Scientist: What surface of the Clostridium glycerol dehydratase does this nanobody cover?

Colleague: It lies across the target's C-terminal region, over strand, helix and loop residues that mix hydrophobic and charged side chains. The structures and every shift in binding are computed, with no measurement to confirm them.

Scientist: The target sequence is: MINHYLDKPAIVIYKNKDIKNVVDFDELLWGIEEENIPCRVDIKDEKSAEKLAYKAAQDSKLGIGIGIGNDNRLVITHSKLNFGETLFDVDLERDVYILRNLGSNAARIVKGVPLKKYKD

The starting nanobody is: QVQLQESGGGLEQAGDSLRLSCAASGLTLSLSLMGWFRQAPGKEREFVAYIEPISDSTYYTNSVKGRFTISRDNAKNTVYLQMNSLKPEDTAVYYCARRVLADLDRPLFSYQYWGQGTQVTVSS

Modelled complex:
């Protein structure tokens, strides 16, 4: 049986198998969903958020990948960015409170609309 | 390797115009949030302008609104700052930077790649 859900357009989120207690992880998902963009989450053995995000972006038909690593980073990138380039790179120990806006902004990149406000 | 190289600074008279350039290499400009900062002698580095990836939405600090315009040319991998109606208080070293974090509450934490700066001096 071919796994058809892997072919559907979605933001792809790869999360390291060993990271626990991602506070407000549901807020990230809700941020994406409130922008009406589908997403899917899979568990991976890879520890690096940047590597996870890179692979996730390559696997996303929408071109957006999110990696959550055992390095306590959350990285968002685009399929057209080179490895080592990222859109967002946040520290899950200090920055968890922004996950809803971050999910919304990942979806807004897909839509090509202005991002939620950047403070000066 | 990401590299940002500013150019176009110089000595100008008040009321003149000047265009700064920021040549980028090792990054994909169309998918980068790019900004300009400036630092006057004895002052902290301050935000001037940024331009968002994809949408090209622009934002400016209040003191430069209506006078400065940030833009980019993706084919040349270059960001510009058009500075019109220059004032002596615009005198500073101007830095180009790439932002990698969407946290709107901590902007300095958000910029990981900086150029070395270009000096702009505006005399009365």
């Amino acid at each position: 049986m071919i796994n058809h859900y892997l072919d559907k357009p979605a933001i792809v989120i790869y999360k390291n198998k060993d990271i626990k207690n991602v506070v407000d992880f549901d807020e990230l998902l809700w941020g994406i969903e409130e922008e009406n963009i589908p997403c899917r989450v899979d568990i991976k053995d890879e520890k690096s958020a940047e590597k996870l995000a890179y692979k996730a972006a390559q696997d996303s038909k929408l071109g957006i990948g999110i990696g959550i690593g055992n390095d306590n980073r959350l990285v968002i990138t685009h399929s057209k960015l080179n490895f080592g380039e990222t859109l967002f790179d946040v520290d899950l120990e200090r920055d968890v409170y922004i996950l809803r806006n971050l999910g919304s902004n990942a979806a807004r990149i897909v839509k090509g609309v202005p991002l939620k406000k950047y403070k000066d | 390797q990401v590299q940002l190289q500013e150019s176009g600074g110089g000595l100008e008279q008040a009321g003149d115009s000047l265009r700064l350039s920021c040549a980028a290499s090792g990054l994909t400009l169309s998918l980068s949030l790019m900004g300009w900062f400036r630092q006057a002698p004895g002052k902290e580095r301050e935000f001037v302008a940024y331009i968002e990836p994809i949408s090209d939405s622009t934002y400016y600090t209040n003191s430069v609104k209506g006078r400065f315009t940030i833009s980019r040319d993706n084919a040349k991998n270059t960001v510009y700052l058009q500075m019109n109606s220059l004032k002596p208080e615009d005198t500073a070293v101007y830095y180009c930077a790439r932002r990698v974090l969407a946290d709107l509450d901590r902007p300095l934490f958000s910029y990981q790649y900086w150029g070395q700066g270009t000096q702009v001096t505006v005399s009365s």

Numbering is sequential along each chain. What does the binder mutation I54V do?

Colleague: I54, in CDR2, rests against target I109. Valine is predicted to be beneficial and is carried forward. It keeps that contact, so a smaller side chain seems sufficient. Binder D103 also stops sitting near the like-charged target D95, which may help.

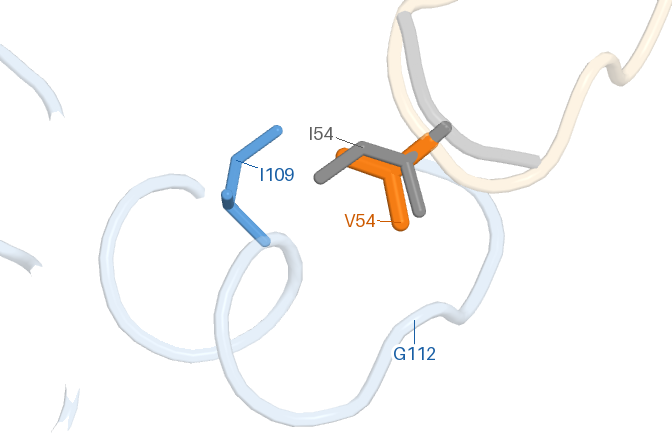
I54V near I109 and G112, with the old side chain gray, the new one orange and target residues blue. These views use one predicted model apiece and draw its polar contacts as dashes; a bond that most other predictions lack is treated as absent in the text.

Scientist: Each step builds on the best design so far. What about D105F?

Colleague: This CDR3 aspartate only grazes target K119. Computed binding goes down, so aspartate stays. The phenylalanine reaches target I98, and the contacts don't explain the loss.

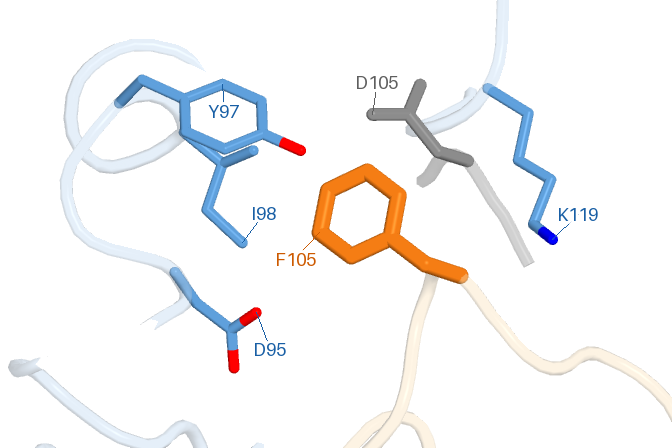
D105F with target D95, Y97, I98 and K119.

Scientist: And R106G?

Colleague: R106, in CDR3, lies near another positive charge, target R94. The mutation is disfavored by the calculation and is dropped. Glycine makes no lasting contact, though binder Q112 gains a hydrogen bond to target T86. Added loop flexibility may outweigh any relief from repulsion.

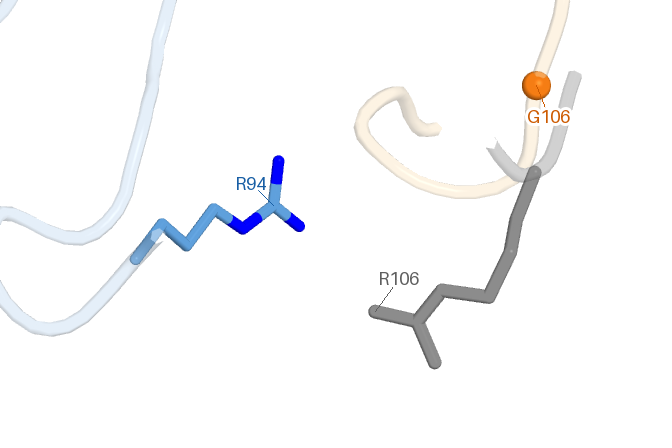
R106G beside target R94.

Scientist: What happens with V54F?

Colleague: V54 touches target I109. The predicted loss is large, and valine stays. The ring reaches target H78 as well as I109, while binder L31 loses H78, which suggests crowding.

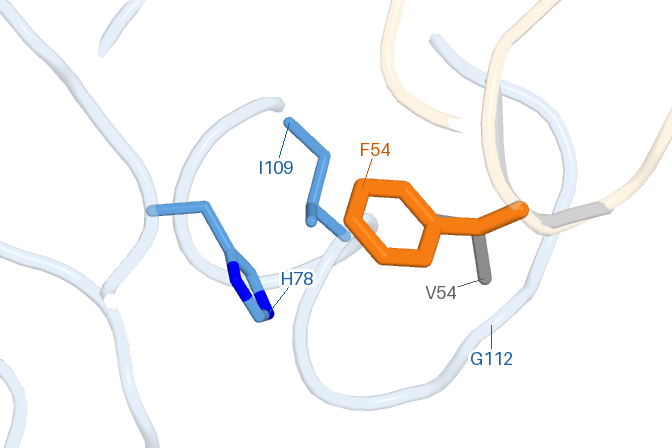
V54F with target H78, I109 and G112.

Scientist: How does R98D fare?

Colleague: R98, in CDR3, hydrogen-bonds to the backbone of target T86. Aspartate is expected to reduce affinity sharply and is not kept. No reliable pose emerges. Aspartate is probably too short and cannot donate that bond.

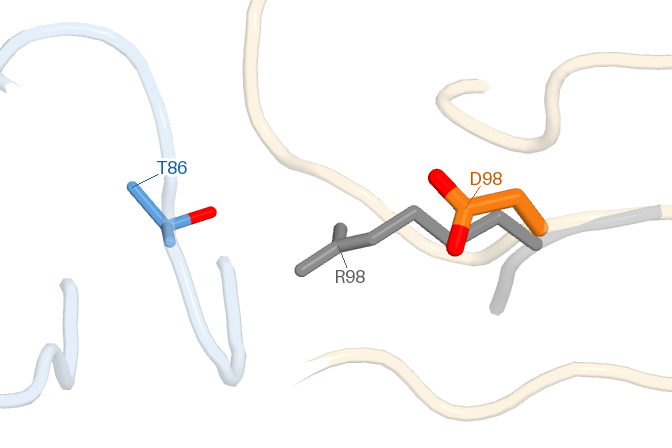
R98D laid onto the earlier pose, beside target T86.

Scientist: What about L31N+S57F+L104Y+D105Y?

Colleague: L31, in CDR1, contacts target H78, K80 and L81, and S57, in CDR2, meets P114. In CDR3, L104 lies against target I98 and Y118, and D105 brushes K119. The set is strongly disfavored by the calculation and is discarded. Its placement is uncertain, so no single mutation can be blamed.

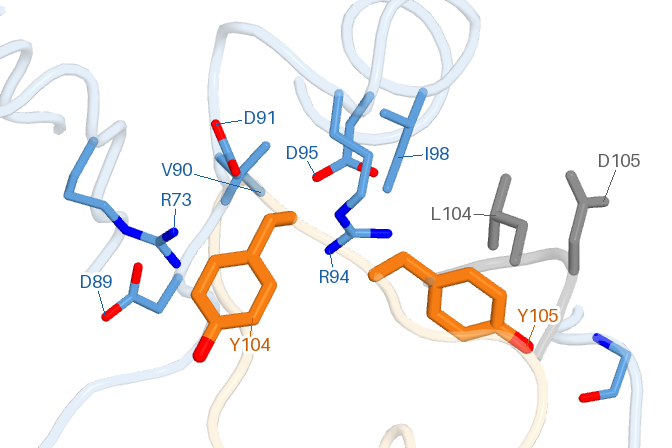
L104Y and D105Y laid onto the earlier pose, near target R94, D95, I98 and K119.

Scientist: And R99F+L101G+D103G+L104N?

Colleague: All are in CDR3. R99 touches target Y118 and forms a salt bridge with D120, L101 rests on D89, D103 pairs with R94, and L104 contacts I98 and Y118. Computed binding goes up, making this the best design so far.

The pose shifts. G101 makes backbone-to-backbone hydrogen bonds with target L87 and D89, G103 skims I98, N104 touches Y118, and F99 has no consistent partner. Binder V54 moves from target I109 to G112. Smaller residues may let the loop lie against the strand, but the credit belongs to the group.

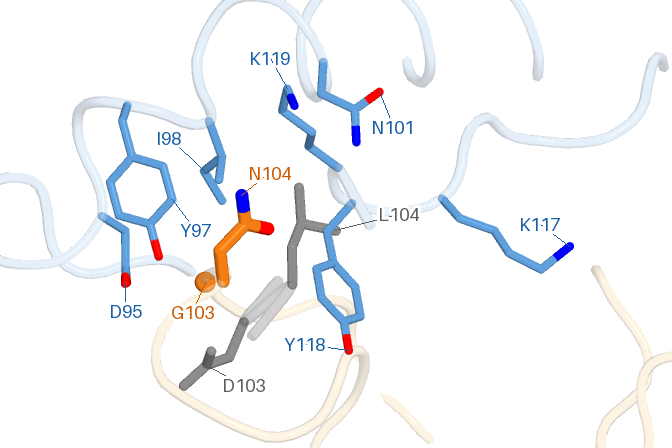
L104N and D103G near target Y97, I98, N101 and Y118.

Scientist: What does S110D do?

Colleague: This CDR3 serine has no stable target contact. The mutation is predicted to be neutral, and serine stays. Aspartate finds no partner either, which probably explains it, although binder N104 loses its contact with target Y118.

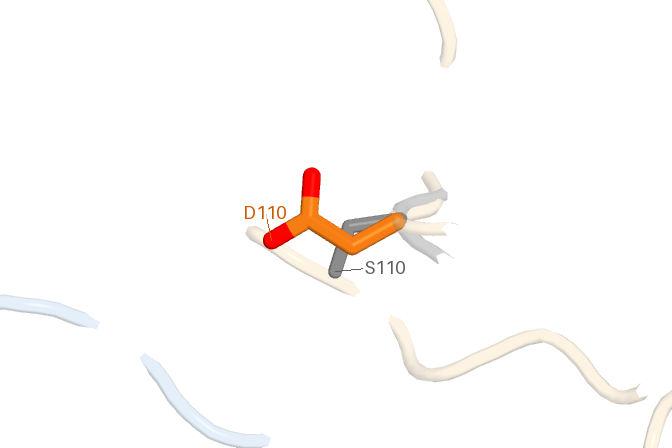
S110D, with no target residue close enough to draw.

Scientist: What about D105F on this background?

Colleague: D105 now lies against target Y97 and hydrogen-bonds to it, close to the like-charged D95. This time there is a predicted gain, and the mutation is carried forward. F105 settles against target F88 and L115, binder F99 also reaches F88, and V54 returns to I109. The remodelled loop apparently lets both rings gather on a hydrophobic patch, so a mutation's value depends on its neighbors.

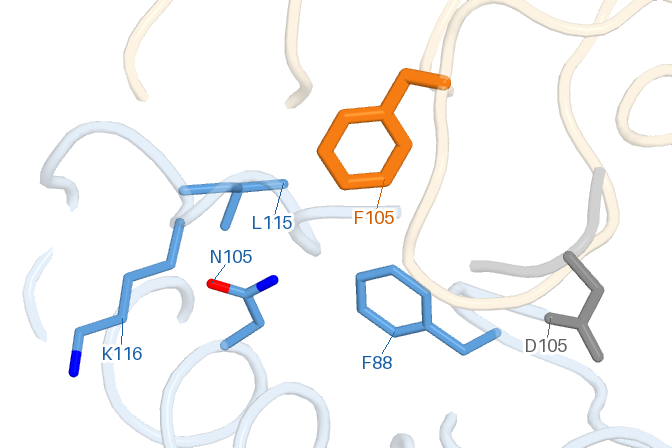
D105F with the old binder laid onto the new pose, near target F88, N105, L115 and K116.

Scientist: How does G101R fare?

Colleague: G101 bonds backbone to backbone with target D89. Computed binding falls steeply, so glycine stays. Arginine gains a salt bridge with target D95 and touches Y118, but the backbone bond goes, and binder F99 and F105 both leave F88. The new charge pair seems a poor exchange for that arrangement.

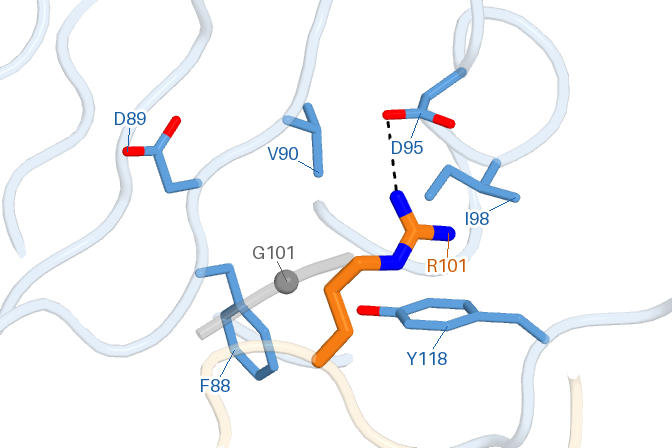
G101R with target F88, D89, D95 and Y118.

Scientist: And Y50F+E52Y+P53T+S55H?

Colleague: In CDR2, Y50 grazes target K117, P53 contacts I109, and S55 contacts V113. E52 lies against target P114 and L115 and hydrogen-bonds to the L115 backbone. The set is predicted to be highly deleterious and is dropped. No dependable pose is found. Losing the E52 bond could contribute, but its effect isn't isolated.

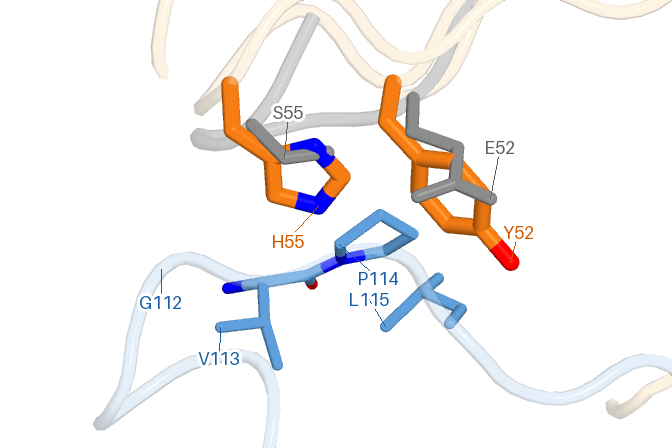
E52Y and S55H laid onto the earlier pose, beside target G112, V113, P114 and L115.

Scientist: What happens with G103A?

Colleague: G103 lightly touches target I98, N101 and Y118. Alanine is expected to reduce affinity and is not kept. It still skims N101 and Y118, but contacts shuffle: binder V100 gains target F88 as F99 loses it, and V54 leaves I109. Even a methyl group may alter the loop's shape.

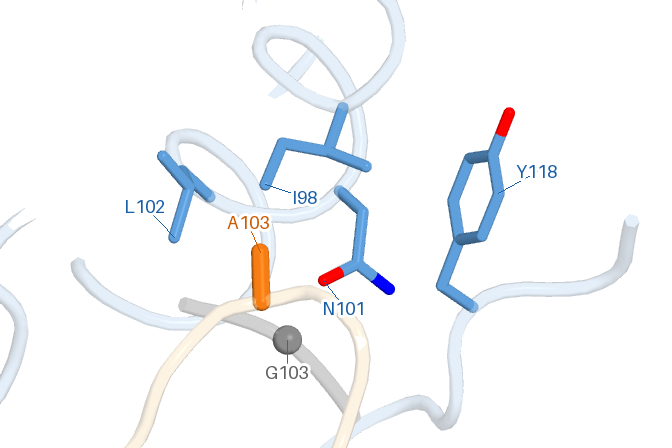
G103A with target I98, N101, L102 and Y118.

Scientist: What about L33I+P53L+Y59R+N104S?

Colleague: L33, in CDR1, brushes target L115, and N104 brushes Y118. In CDR2, P53 rests on target I109 and Y59 on K117. The predicted loss is large, and the set is discarded. The complex can't be placed with confidence, so contacts offer no explanation.

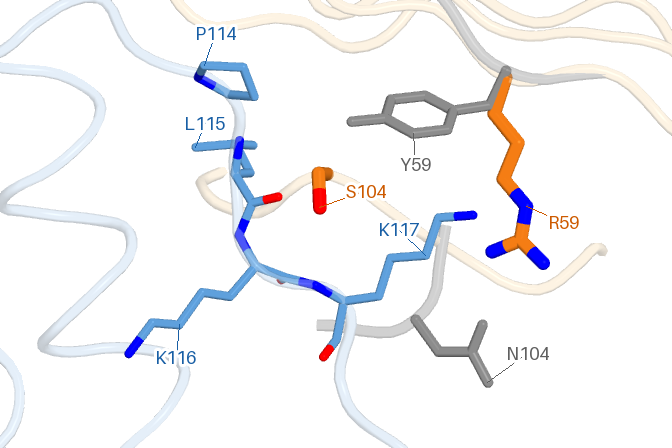
Y59R and N104S laid onto the earlier pose, near target P114, L115, K116 and K117.

Scientist: And P53L alone?

Colleague: That replaces only the proline against target I109. It is strongly disfavored by the calculation, again without a trustworthy pose, so proline stays. Its compact, rigid ring may hold CDR2 in shape. This mutation could suffice to explain the previous step, though the others there need not be harmless.

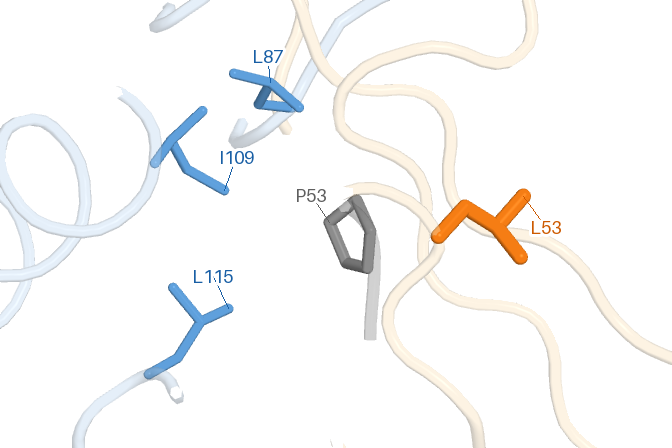
P53L laid onto the earlier pose, near target L87, I109 and L115.

Scientist: What does F105V do?

Colleague: F105 contacts target F88 and L115. Computed binding goes down, and phenylalanine stays. Valine holds no contact with the target, probably because it is too short to reach the patch.

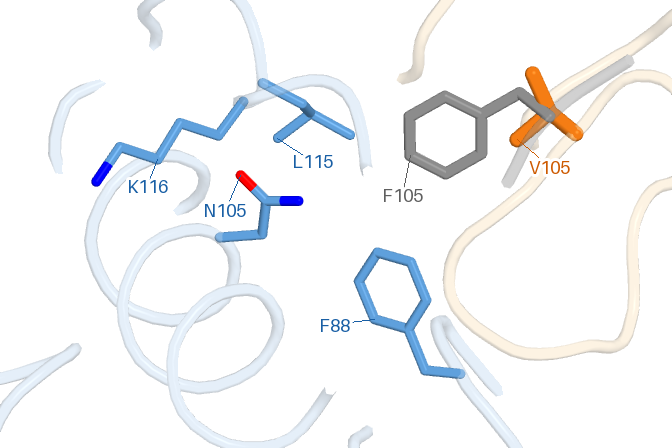
F105V with target F88, N105, L115 and K116.

Scientist: How about G101L?

Colleague: G101 has its backbone bond to target D89. Restoring leucine is predicted to be highly deleterious, so it is dropped. L101 bonds to the backbones of target L87 and D89 and touches F88, yet binder F99 and F105 lose F88. As with arginine, a side chain here seems to displace the rings, even when backbone pairing survives.

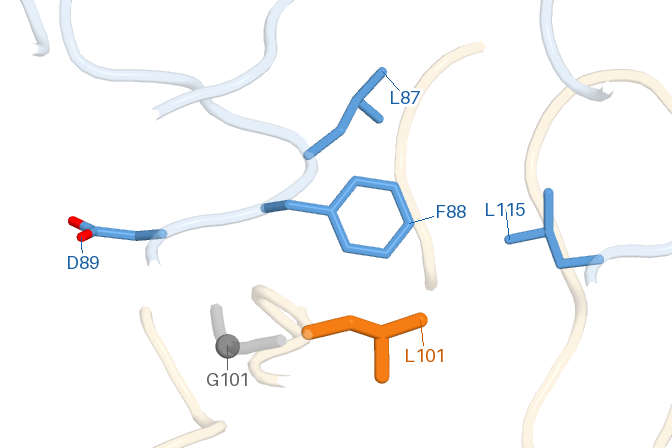
G101L with target L87, F88, D89 and L115.

Scientist: And T28I+G101R+A102V+G103D?

Colleague: T28, in CDR1, touches target L81 and hydrogen-bonds to E85 through both backbone and side chain. G101 pairs with target D89, A102 rests on I98, and G103 skims I98, N101 and Y118. The set is expected to reduce affinity greatly and is not kept.

The pose shifts, and I28 meets target K80, without the E85 bonds. R101 pairs with the strand and contacts target F88 and Y118, while V102 and D103 make only glancing contact. G101R was already a large predicted loss alone, so the others' shares are unclear.

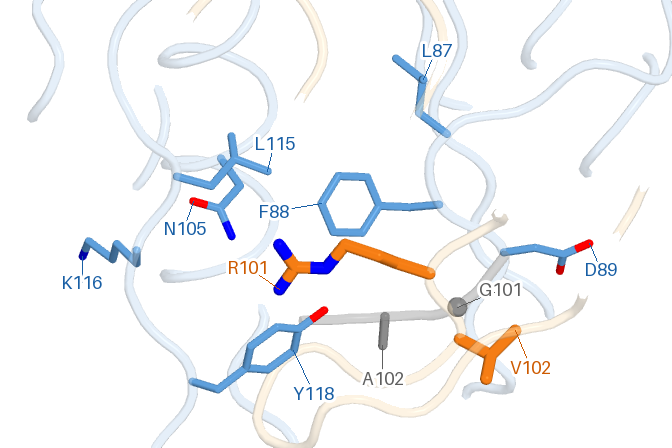
G101R and A102V near target L87, F88, D89 and Y118.

Scientist: What about Y50R+S57N+Y59R+F105I?

Colleague: Y50 grazes target K117, S57 contacts P114, Y59 rests on K117, and F105 lies against F88 and L115. Computed binding drops sharply, and the set is discarded. In a shifted pose, both arginines form salt bridges with target D120 and N57 keeps P114. I105 has no lasting contact, and binder F99 leaves target F88. The salt bridges apparently can't replace the hydrophobic packing, though the mutations aren't separated.

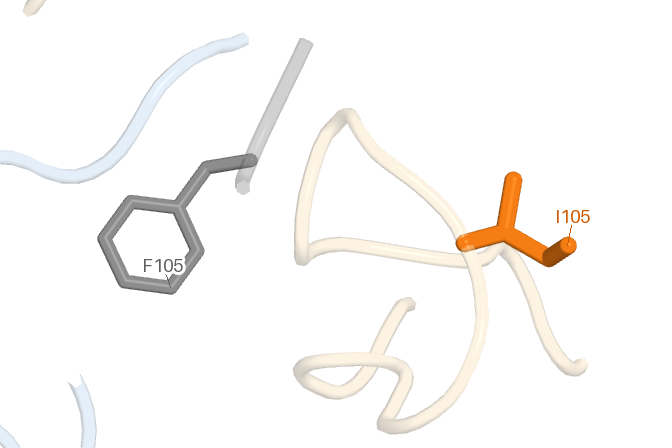
F105I with the old binder laid onto the new pose, and no target residue close enough to draw.

Scientist: Which design is best overall?

Colleague: The one carrying I54V+R99F+L101G+D103G+L104N+D105F. It is predicted to bind far better than the start, with a confidently modelled interface.

Its sequence is: QVQLQESGGGLEQAGDSLRLSCAASGLTLSLSLMGWFRQAPGKEREFVAYIEPVSDSTYYTNSVKGRFTISRDNAKNTVYLQMNSLKPEDTAVYYCARFVGAGNFRPLFSYQYWGQGTQVTVSS

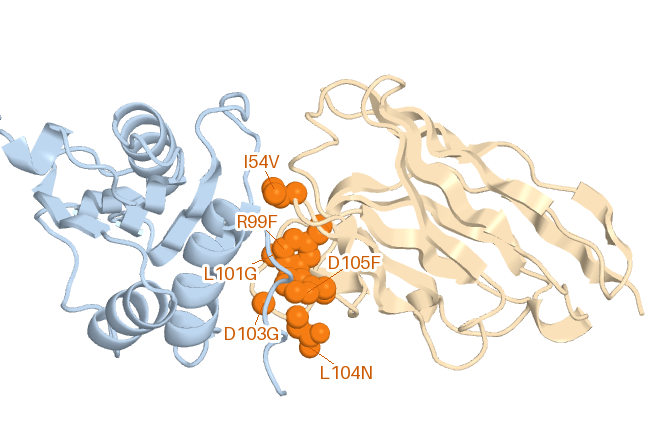
The final complex, with the target pale blue, the binder pale orange and the changed side chains as orange spheres.

Scientist: So what does this target want from a binder?

Colleague: The predictions favor a CDR3 with phenylalanines at 99 and 105 against target F88, the latter also reaching L115, in a loop with glycines at 101 and 103. G101 pairs with the backbone of target D89, and arginine at 98 bonds to that of T86. In CDR2, they favor proline at 53 and a compact valine at 54 against target I109. Binder T28 on target E85, L31 on H78, K80 and L81, and E52 on L115 also carry the modelled interface, though none is changed alone.

They disfavor bulk at binder positions 53 and 54, side chains at 101 and 103 in the finished loop, aspartate at 98, a shorter residue at 105, and new salt bridges that come at the cost of packing on target F88.